# Shaping a nanobody against ClpS

An arginine stands on a helix of the target, with a tyrosine one turn away and a loop bearing isoleucine, asparagine and leucine nearby. The target is ClpS, the ATP-dependent Clp protease adapter protein of Acidipropionibacterium jensenii, and the binder is a 119-residue nanobody. Every structure here is predicted, and every binding outcome is inferred from those structures rather than measured.

Target sequence: MSQPVDGPQAAEVLVGPRCSLPAGEPTAQRLEQHEPEWTTVVWDDPINLMSYVSRVFATYFGYPRPKAHELMIQVHNEGSAVVATGSREEMETAVSGMHSYGLWATLGRVGR

Starting nanobody: QVQLAETGGGLVQPGGARTLSCAASESVSRFLVIGWYRQAPGKPRELVAEIFRNGGIEYGDSLKGRFTISRDNAANTVNLQMNNLAPEDTALYYCNAILRRFGRPNQYWGQGTQVTVSS

Predicted structure:
């Protein structure tokens, strides 16, 4: 279940080098104040039951069931939801995790 | 046409242990998720434990580590080991599963097995 090229188009468009910038700005000040740059986006998929999706969010991310349910409702109603944010590596891992549960997920970027 | 059959219920004393077993008409390794829910009289049905096809496991919030779910592919069962049982564990225990067939996921329930914890 590798992440295909077509899935991360939004991430590639939004990507800047959001890791720390050792050339010319090694300061912890910017990094300490910077919000997480990457997201895991789960997309609505007609082949998955809503109850299954909610149970996956609770299990994988450890979310309380009301939060998992709200995210599932957002996926269903809006076609997608940002289910987690964090570093690029963490979100790539989360995308792979969602794929292992059979959900459609892509890597995105905070803020667009 | 998926059938789920629960066994192992019955009367048990407080502090006791019991293992419930769910036998399925499909290979247990094919379900997207399979596990256990319970419903006590006058209360909503709640998750007890479930195991996903990829091996992920989720437990209900109120169980405090007393219950363990496992999938036995050789016996084709999903088992719930319940330890240190208390009267509040008295409930009808249901096997529940989701299976995708022909691209269509469906949810299935067993008929339930009663566990009664009393002195």
């Amino acid at each position: 279940m590798s992440q295909p090229v077509d899935g991360p188009q939004a991430a590639e468009v939004l990507v800047g080098p959001r890791c720390s910038l050792p050339a010319g700005e090694p300061t912890a000040q910017r990094l300490e104040q910077h919000e997480p740059e990457w997201t895991t986006v789960v997309w609505d998929d007609p082949i998955n039951l809503m109850s299954y999706v909610s149970r996956v969010f609770a299990t994988y991310f450890g979310y309380p069931r009301p939060k998992a349910h709200e995210l599932m409702i957002q996926v269903h109603n809006e076609g997608s939801a940002v289910v987690a944010t964090g570093s690029r590596e963490e979100m790539e891992t989360a995308v792979s995790g969602m794929h292992s549960y059979g959900l459609w997920a892509t890597l995105g970027r905070v803020g667009r | 046409q998926v059938q789920l059959a629960e066994t192992g219920g019955g009367l048990v004393q407080p502090g006791g242990a019991r293992t419930l077993s769910c036998a399925a008409s499909e290979s247990v390794s094919r379900f997207l998720v399979i596990g256990w829910y319970r419903q006590a009289p006058g209360k909503p049905r709640e998750l007890v434990a479930e195991i996903f096809r990829n091996g992920g496991i989720e437990y209900g919030d109120s169980l405090k580590g007393r219950f363990t779910i496992s999938r036995d592919n050789a016996a084709n069962t999903v088992n719930l080991q319940m330890n240190n049982l208390a009267p509040e564990d008295t409930a009808l225990y249901y096997c529940n599963a989701i299976l995708r067939r022909f691209g269509r996921p469906n949810q299935y329930w067993g008929q339930g097995t009663q566990v009664t914890v009393s002195s």

Numbering runs sequentially along each chain, not by an antibody scheme. All mutations are in the binder, in its framework or its loops CDR1, CDR2 and CDR3. Each variant is built on and compared with the incumbent, the best design so far.

## Proline 105 to leucine

Should proline 105 to leucine be avoided?

Prediction: Yes, binding drops sharply. In CDR3, Pro105 rests against the target's Ile47, Asn48 and Leu49. With leucine, the complex can no longer be modelled reliably, perhaps because the longer side chain crowds that loop. The starting design stays.

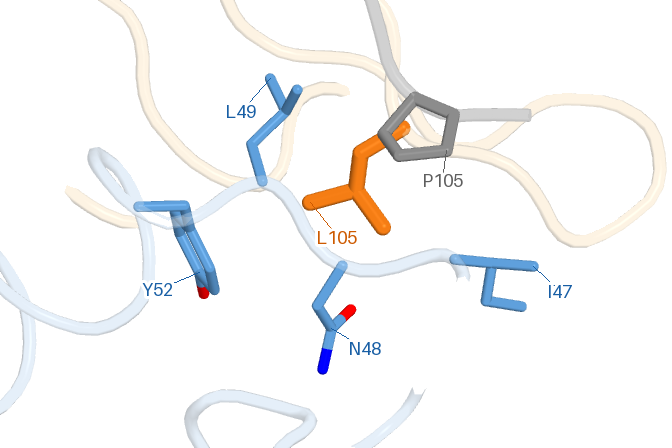
Proline 105 to leucine near target Ile47, Asn48, Leu49 and Tyr52, with the old side chain gray, the new one orange and target residues blue. Each close-up shows one of several predicted models, with close polar atoms joined by dashes; the text counts only contacts that most of the models share.

## Tyrosine 59 to asparagine

By your best estimate, does tyrosine 59 to asparagine strengthen, weaken or preserve binding?

Prediction: It roughly preserves it. The backbone of Tyr59, in CDR2, hydrogen-bonds to the target's Arg65. Asn59 has no lasting contact, and binder Tyr37 stops packing against target Arg55. Both losses seem affordable, but with nothing gained, tyrosine stays.

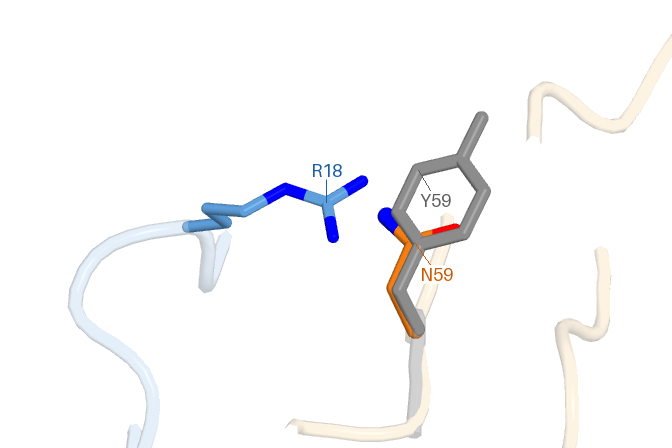
Tyrosine 59 to asparagine with target Arg18, the old binder overlaid on the new pose.

## Proline 105 to alanine

Should proline 105 to alanine go into the affinity-maturation round?

Prediction: Yes, it seems to boost binding. Proline's packing on the target loop gives way to a hydrogen bond between the backbones of Ala105 and target Ile47, though binder Tyr37 and Glu50 lose their packing on target Arg55. Unlike leucine, alanine may be small enough to let CDR3 settle close. This variant becomes the incumbent.

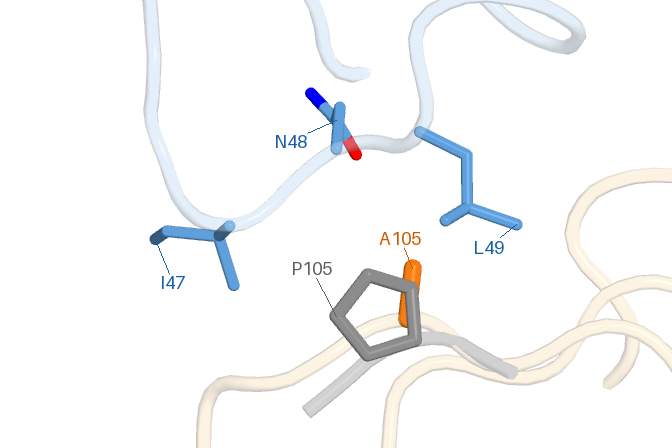
Proline 105 to alanine beside target Ile47, Asn48 and Leu49.

## Phenylalanine 52 to leucine

Does phenylalanine 52 to leucine impair binding?

Prediction: Yes, severely. The CDR2 ring of Phe52 nestles among the target's Tyr52, Arg55, Val56, Thr59 and Tyr101. Leucine yields no dependable docking, which suggests that hydrophobicity alone cannot replace a broad, flat ring. Phenylalanine stays.

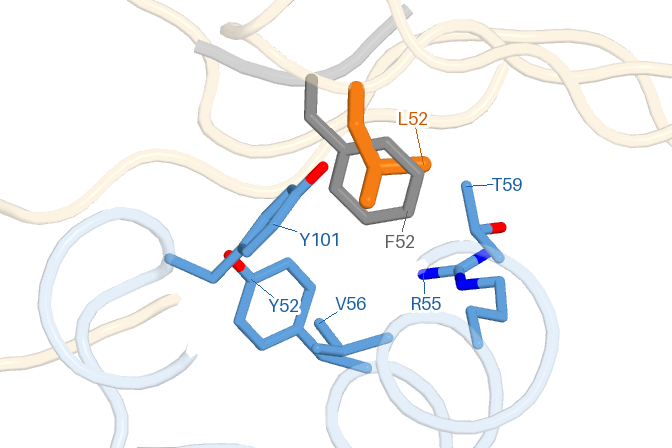
Phenylalanine 52 to leucine among target Tyr52, Arg55, Val56, Thr59 and Tyr101.

## Glutamine 107 to glutamate

True or false: glutamine 107 to glutamate makes the nanobody a weaker binder.

Prediction: False, it becomes stronger. Gln107 in CDR3 hydrogen-bonds to the target's Arg55, and Glu107 turns that link into a salt bridge. Glutamate has nearly the same shape, so it probably adds charge attraction without disturbing the fit. It joins Ala105 in the incumbent.

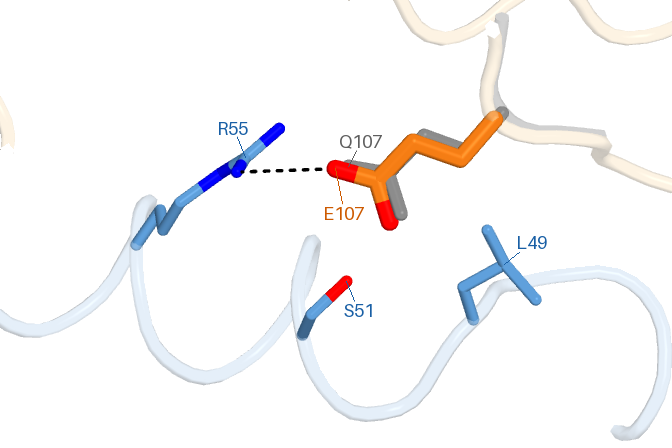
Glutamine 107 to glutamate near target Leu49, Ser51 and Arg55.

## Valine 33 to alanine and isoleucine 98 to valine

Do valine 33 to alanine and isoleucine 98 to valine together hold the target more firmly?

Prediction: No, about as firmly. In CDR1, Ala33 touches the target's Tyr52 as valine does. In CDR3, Val98 keeps isoleucine's contact with target Leu49 but loses Tyr52. Binder Ala105, which lies against Leu49 in the incumbent, also lets go. This modest trimming seems tolerated, but neither mutation is kept.

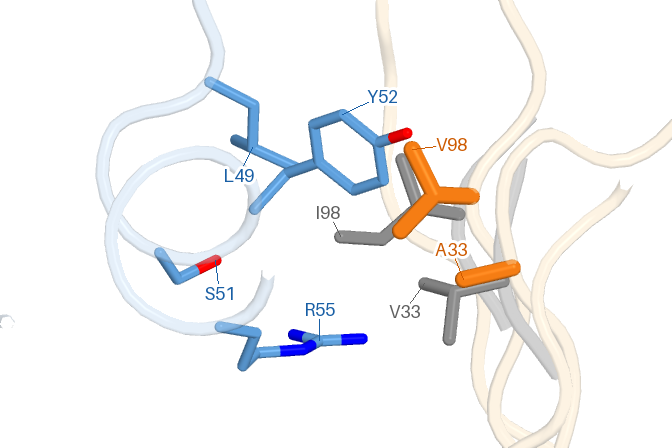
Valine 33 to alanine and isoleucine 98 to valine near target Leu49, Ser51, Tyr52 and Arg55.

## Leucine 32 to serine

Should leucine 32 to serine be avoided?

Prediction: Yes, binding falls steeply. Leu32 in CDR1 leans on the target's Tyr52, and with serine the nanobody finds no trustworthy placement. A short polar side chain probably cannot cover that ring. Leucine stays.

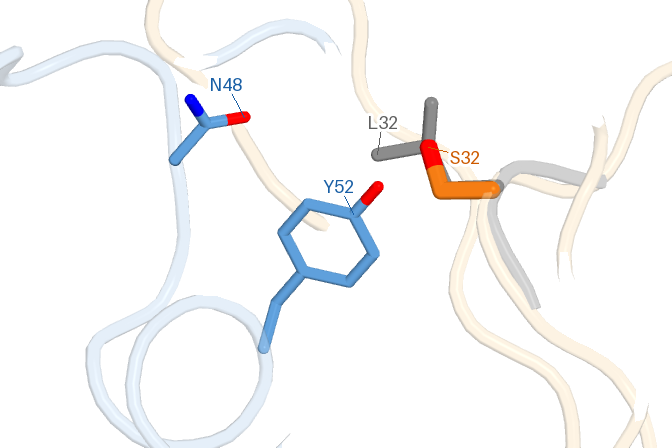
Leucine 32 to serine near target Asn48 and Tyr52, the variant overlaid on the earlier pose.

## Asparagine 96 to isoleucine

Would you expect asparagine 96 to isoleucine to strengthen, weaken or preserve binding?

Prediction: It weakens it greatly. Asn96, at the base of CDR3, hydrogen-bonds to the target's Arg55, whereas Ile96 makes no persistent contact. The arginine's charged tip likely needs a polar partner here, so asparagine stays.

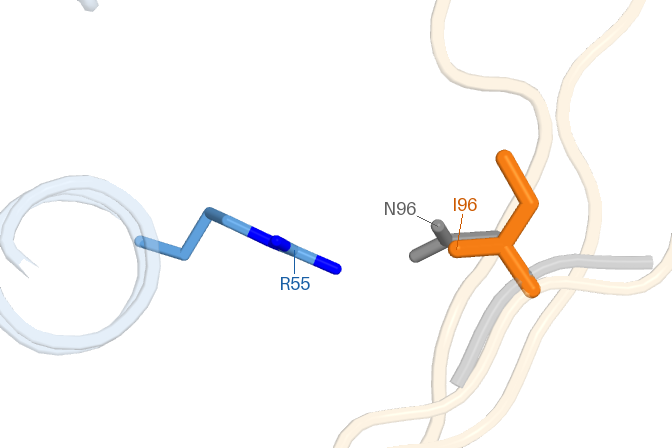
Asparagine 96 to isoleucine beside target Arg55.

## Glycine 56 to serine

Does glycine 56 to serine belong in the affinity-maturation round?

Prediction: No, it seems to undermine binding. Gly56 in CDR2 only grazes the target's Tyr101, while Ser56 packs against it and forms a hydrogen bond. However, binder Tyr59 loses its backbone bond to target Arg65. That bond seems dispensable in the Asn59 variant, so the contacts leave the drop unexplained. Glycine stays.

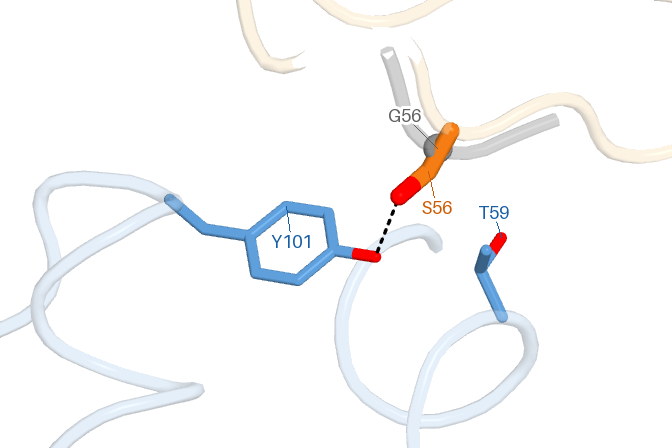
Glycine 56 to serine near target Thr59 and Tyr101.

## Glutamate 107 to tyrosine

Does glutamate 107 to tyrosine impair binding?

Prediction: Yes, heavily. Tyrosine cannot reproduce Glu107's salt bridge to the target's Arg55, and no credible complex emerges. Since neutral glutamine is tolerated here, the ring's bulk probably matters as well as the lost charge. Glutamate stays.

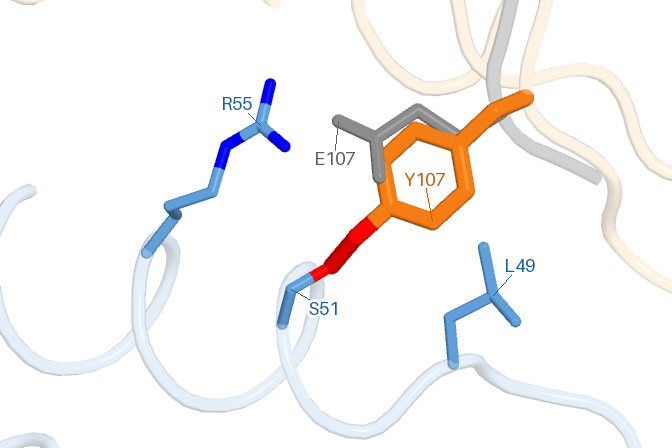
Glutamate 107 to tyrosine near target Leu49, Ser51 and Arg55.

## Glutamate 50 to tyrosine and glutamate 107 to tryptophan

True or false: glutamate 50 to tyrosine with glutamate 107 to tryptophan makes a weaker binder.

Prediction: True, far weaker. Glu50 in CDR2 and Glu107 in CDR3 both form salt bridges with the target's Arg55. With rings in their place, the binding mode becomes uncertain. Losing the arginine's acidic partners is a plausible cause, though the blame cannot be divided. Both glutamates stay.

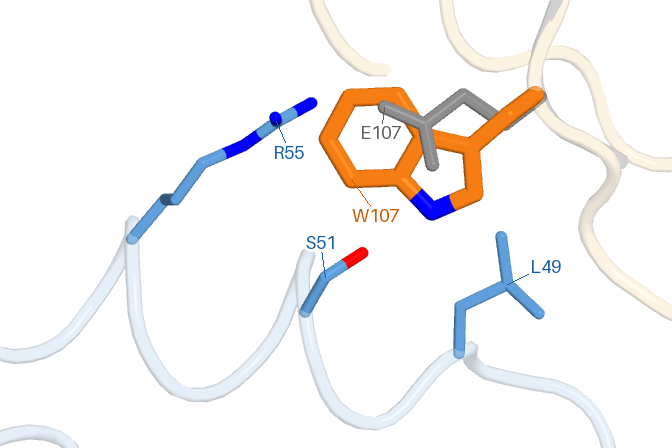
Glutamate 107 to tryptophan near target Leu49, Ser51 and Arg55, the variant overlaid on the earlier pose.

## Asparagine 54 to arginine and tyrosine 59 to aspartate

Is the target held more firmly after asparagine 54 to arginine and tyrosine 59 to aspartate?

Prediction: No, much less firmly. Asn54 in CDR2 hydrogen-bonds to the target's Ser100 and packs against it and Tyr101. Arg54 still touches Ser100, bonding to its backbone, but leaves Tyr101. Asp59 loses the backbone bond to target Arg65, and binder Asp61 loses its salt bridge there, although binder Glu58 gains a hydrogen bond to target Thr59. Either mutation could be responsible, and neither is kept.

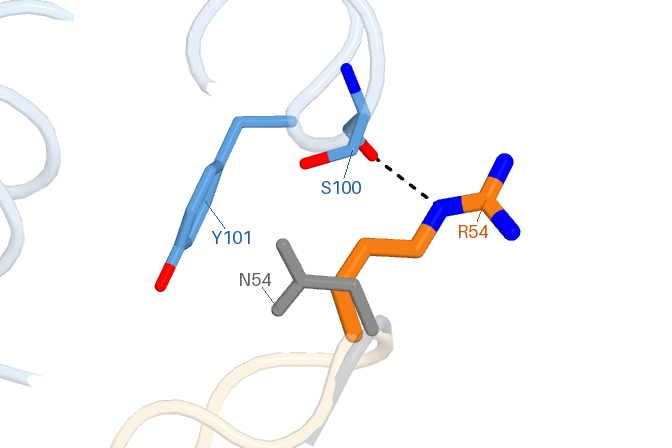
Asparagine 54 to arginine beside target Ser100 and Tyr101.

## Phenylalanine 52 to alanine

Should phenylalanine 52 to alanine be avoided?

Prediction: Yes, binding drops drastically. Alanine removes the ring lodged between the target's Tyr52, Arg55, Val56, Thr59 and Tyr101, and as with leucine, no convincing arrangement remains. Both results suggest that this hollow needs a full aromatic side chain. Phe52 stays.

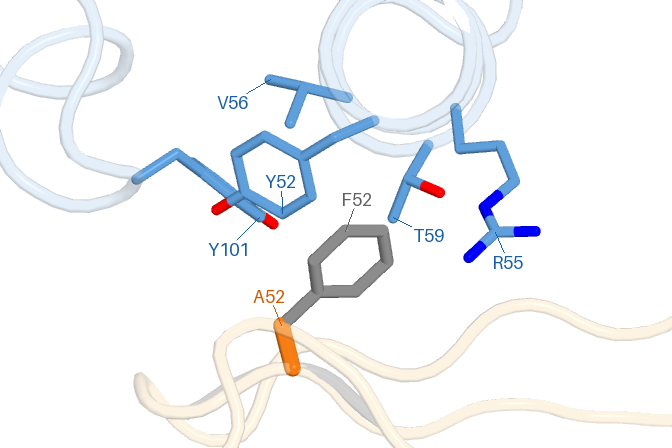
Phenylalanine 52 to alanine among target Tyr52, Arg55, Val56, Thr59 and Tyr101, the variant overlaid on the earlier pose.

## Glutamate 107 to aspartate

What is your estimate: does glutamate 107 to aspartate strengthen, weaken or preserve binding?

Prediction: It weakens it. Asp107 keeps the negative charge but loses the salt bridge to the target's Arg55, merely brushing target Leu49. Being one carbon shorter, it apparently cannot span the gap that glutamine and glutamate both cross. Glutamate stays.

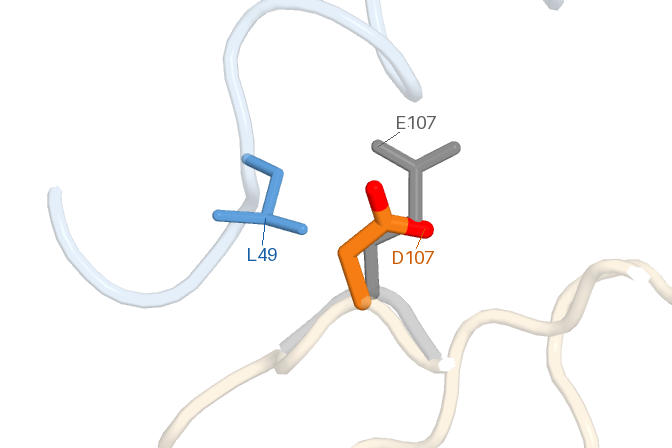
Glutamate 107 to aspartate with target Leu49, the old binder overlaid on the new pose.

## Glutamate 58 to glycine and asparagine 106 to glycine

Should glutamate 58 to glycine and asparagine 106 to glycine go into the affinity-maturation round?

Prediction: Yes, together they seem to boost binding. Glu58 in CDR2 packs against the target's Thr59 and forms a salt bridge with its Arg65, while Gly58 hardly meets either. Position 106 in CDR3 only skims target Leu49, before and after. The contacts do not explain the gain; glycine may relieve strain in either loop. Both mutations enter the incumbent, and neither can claim sole credit.

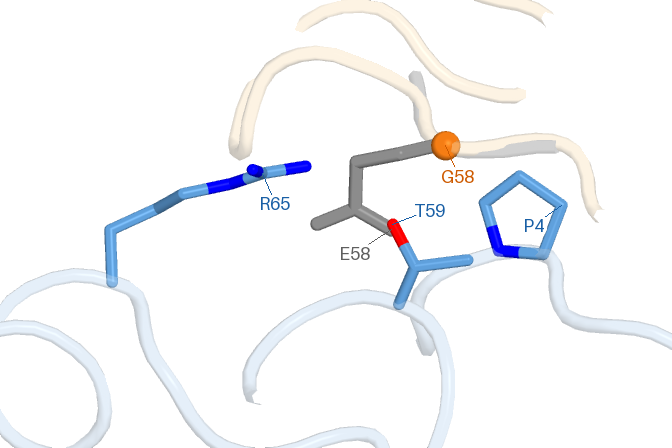
Glutamate 58 to glycine near target Pro4, Thr59 and Arg65, the old binder overlaid on the new pose.

## Leucine 32 to arginine and alanine 105 to arginine

Do leucine 32 to arginine and alanine 105 to arginine impair binding?

Prediction: Yes, binding is impaired. Arg32 retains leucine's packing on the target's Tyr52 and adds a hydrogen bond to its Asn48, but Arg105 gives up alanine's contact with target Leu49. Elsewhere, binder Asn54 bonds to the backbone of target Ser100, and binder Arg101 gains packing and a backbone bond with target Ile47. Bulk at 105 may again be the trouble, though the pairing leaves that open. Neither mutation is kept.

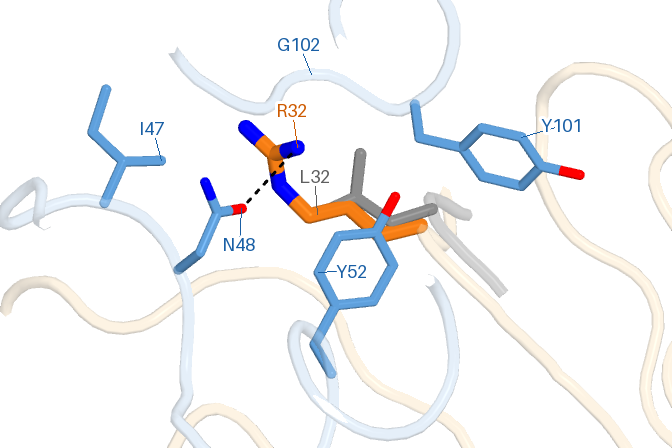
Leucine 32 to arginine near target Ile47, Asn48, Tyr52, Tyr101 and Gly102.

## Glycine 58 to asparagine

True or false: glycine 58 to asparagine makes a weaker binder.

Prediction: True, it becomes weaker. Where Gly58 scarcely reaches the target's Thr59 and Arg65, Asn58 packs against Thr59 and hydrogen-bonds to it. The added contacts do not account for a loss, so perhaps CDR2 benefits from glycine's backbone freedom. Glycine stays.

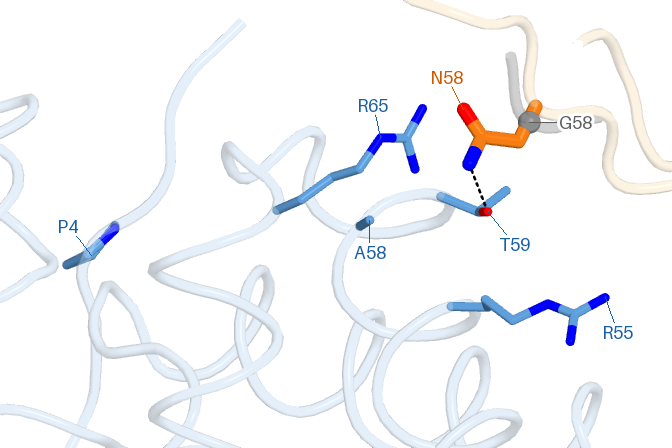
Glycine 58 to asparagine near target Pro4, Arg55, Ala58, Thr59 and Arg65.

## Isoleucine 98 to glycine

Does isoleucine 98 to glycine leave the target more firmly bound?

Prediction: No, far less firmly. Ile98 lies against the target's Leu49 and Tyr52, and Gly98 holds neither. Binder Tyr37 also loses its hydrogen bond and packing with target Arg55. Valine's tolerance earlier suggests that this position can shrink a little but needs some hydrophobic body. Isoleucine stays.

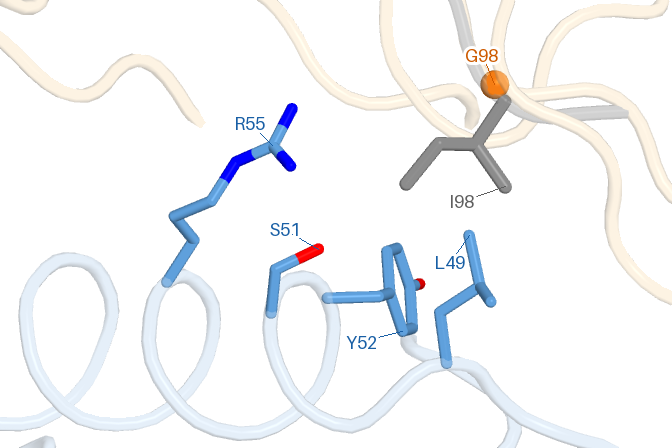
Isoleucine 98 to glycine near target Leu49, Ser51, Tyr52 and Arg55.

## Asparagine 54 to tyrosine

Should asparagine 54 to tyrosine be avoided?

Prediction: Yes, binding drops a long way. Tyr54 still packs against the target's Ser100 and Tyr101 but lacks asparagine's hydrogen bond to Ser100. A new bond from the backbone of binder Gly56 to target Tyr101 does not compensate. Together with the Arg54 variant, this hints that a compact polar residue fits best. Asparagine stays.

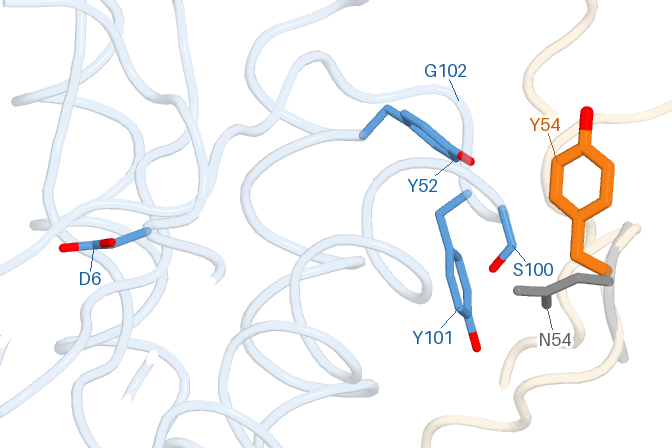
Asparagine 54 to tyrosine near target Asp6, Tyr52, Ser100, Tyr101 and Gly102.

## The resulting design

The best design carries proline 105 to alanine, glutamine 107 to glutamate, glutamate 58 to glycine and asparagine 106 to glycine. It is predicted to bind far better than the starting nanobody, and its interface is modelled with confidence.

Final nanobody: QVQLAETGGGLVQPGGARTLSCAASESVSRFLVIGWYRQAPGKPRELVAEIFRNGGIGYGDSLKGRFTISRDNAANTVNLQMNNLAPEDTALYYCNAILRRFGRAGEYWGQGTQVTVSS

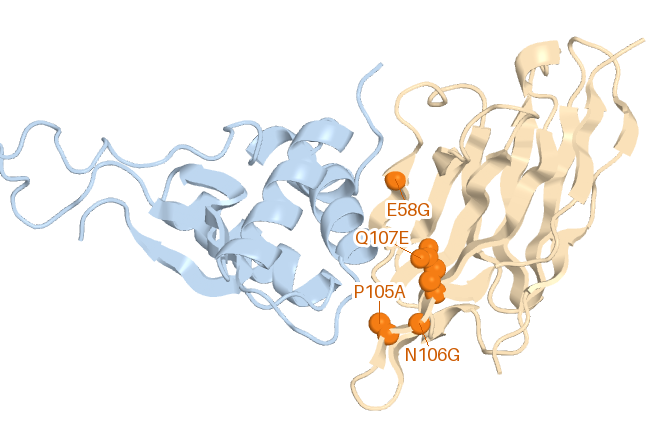
The whole final complex, with the target pale blue, the binder pale orange and the side chains that differ from the start as orange spheres.

## What ClpS wants from a binder

The predictions favor surrounding the target's Arg55 with polar partners: the binder's framework Tyr37, along with Glu50, Asn96 and Glu107. At 107, both charge and reach appear to count.

They also favor nonpolar cover for the target's Tyr52 and its neighbors, supplied by the binder's aromatic Phe52, a substantial side chain such as Leu32, and a branched hydrophobic residue at 98 that reaches target Leu49. At the edges, binder Asn54 suits target Ser100 and Tyr101, and binder Asp61 pairs with target Arg65. Small residues are preferred at binder positions 56, 58 and 105, with Gly106 supported only alongside Gly58.

The predictions argue against shrinking binder Phe52, stripping the side chain bulk from positions 32 or 98, placing rings or hydrophobic groups where polar residues meet target Arg55, and enlarging positions 54 or 105. An extra hydrogen bond is not enough reason to keep a mutation, since serine at 56 and asparagine at 58 each add one and still lower predicted binding.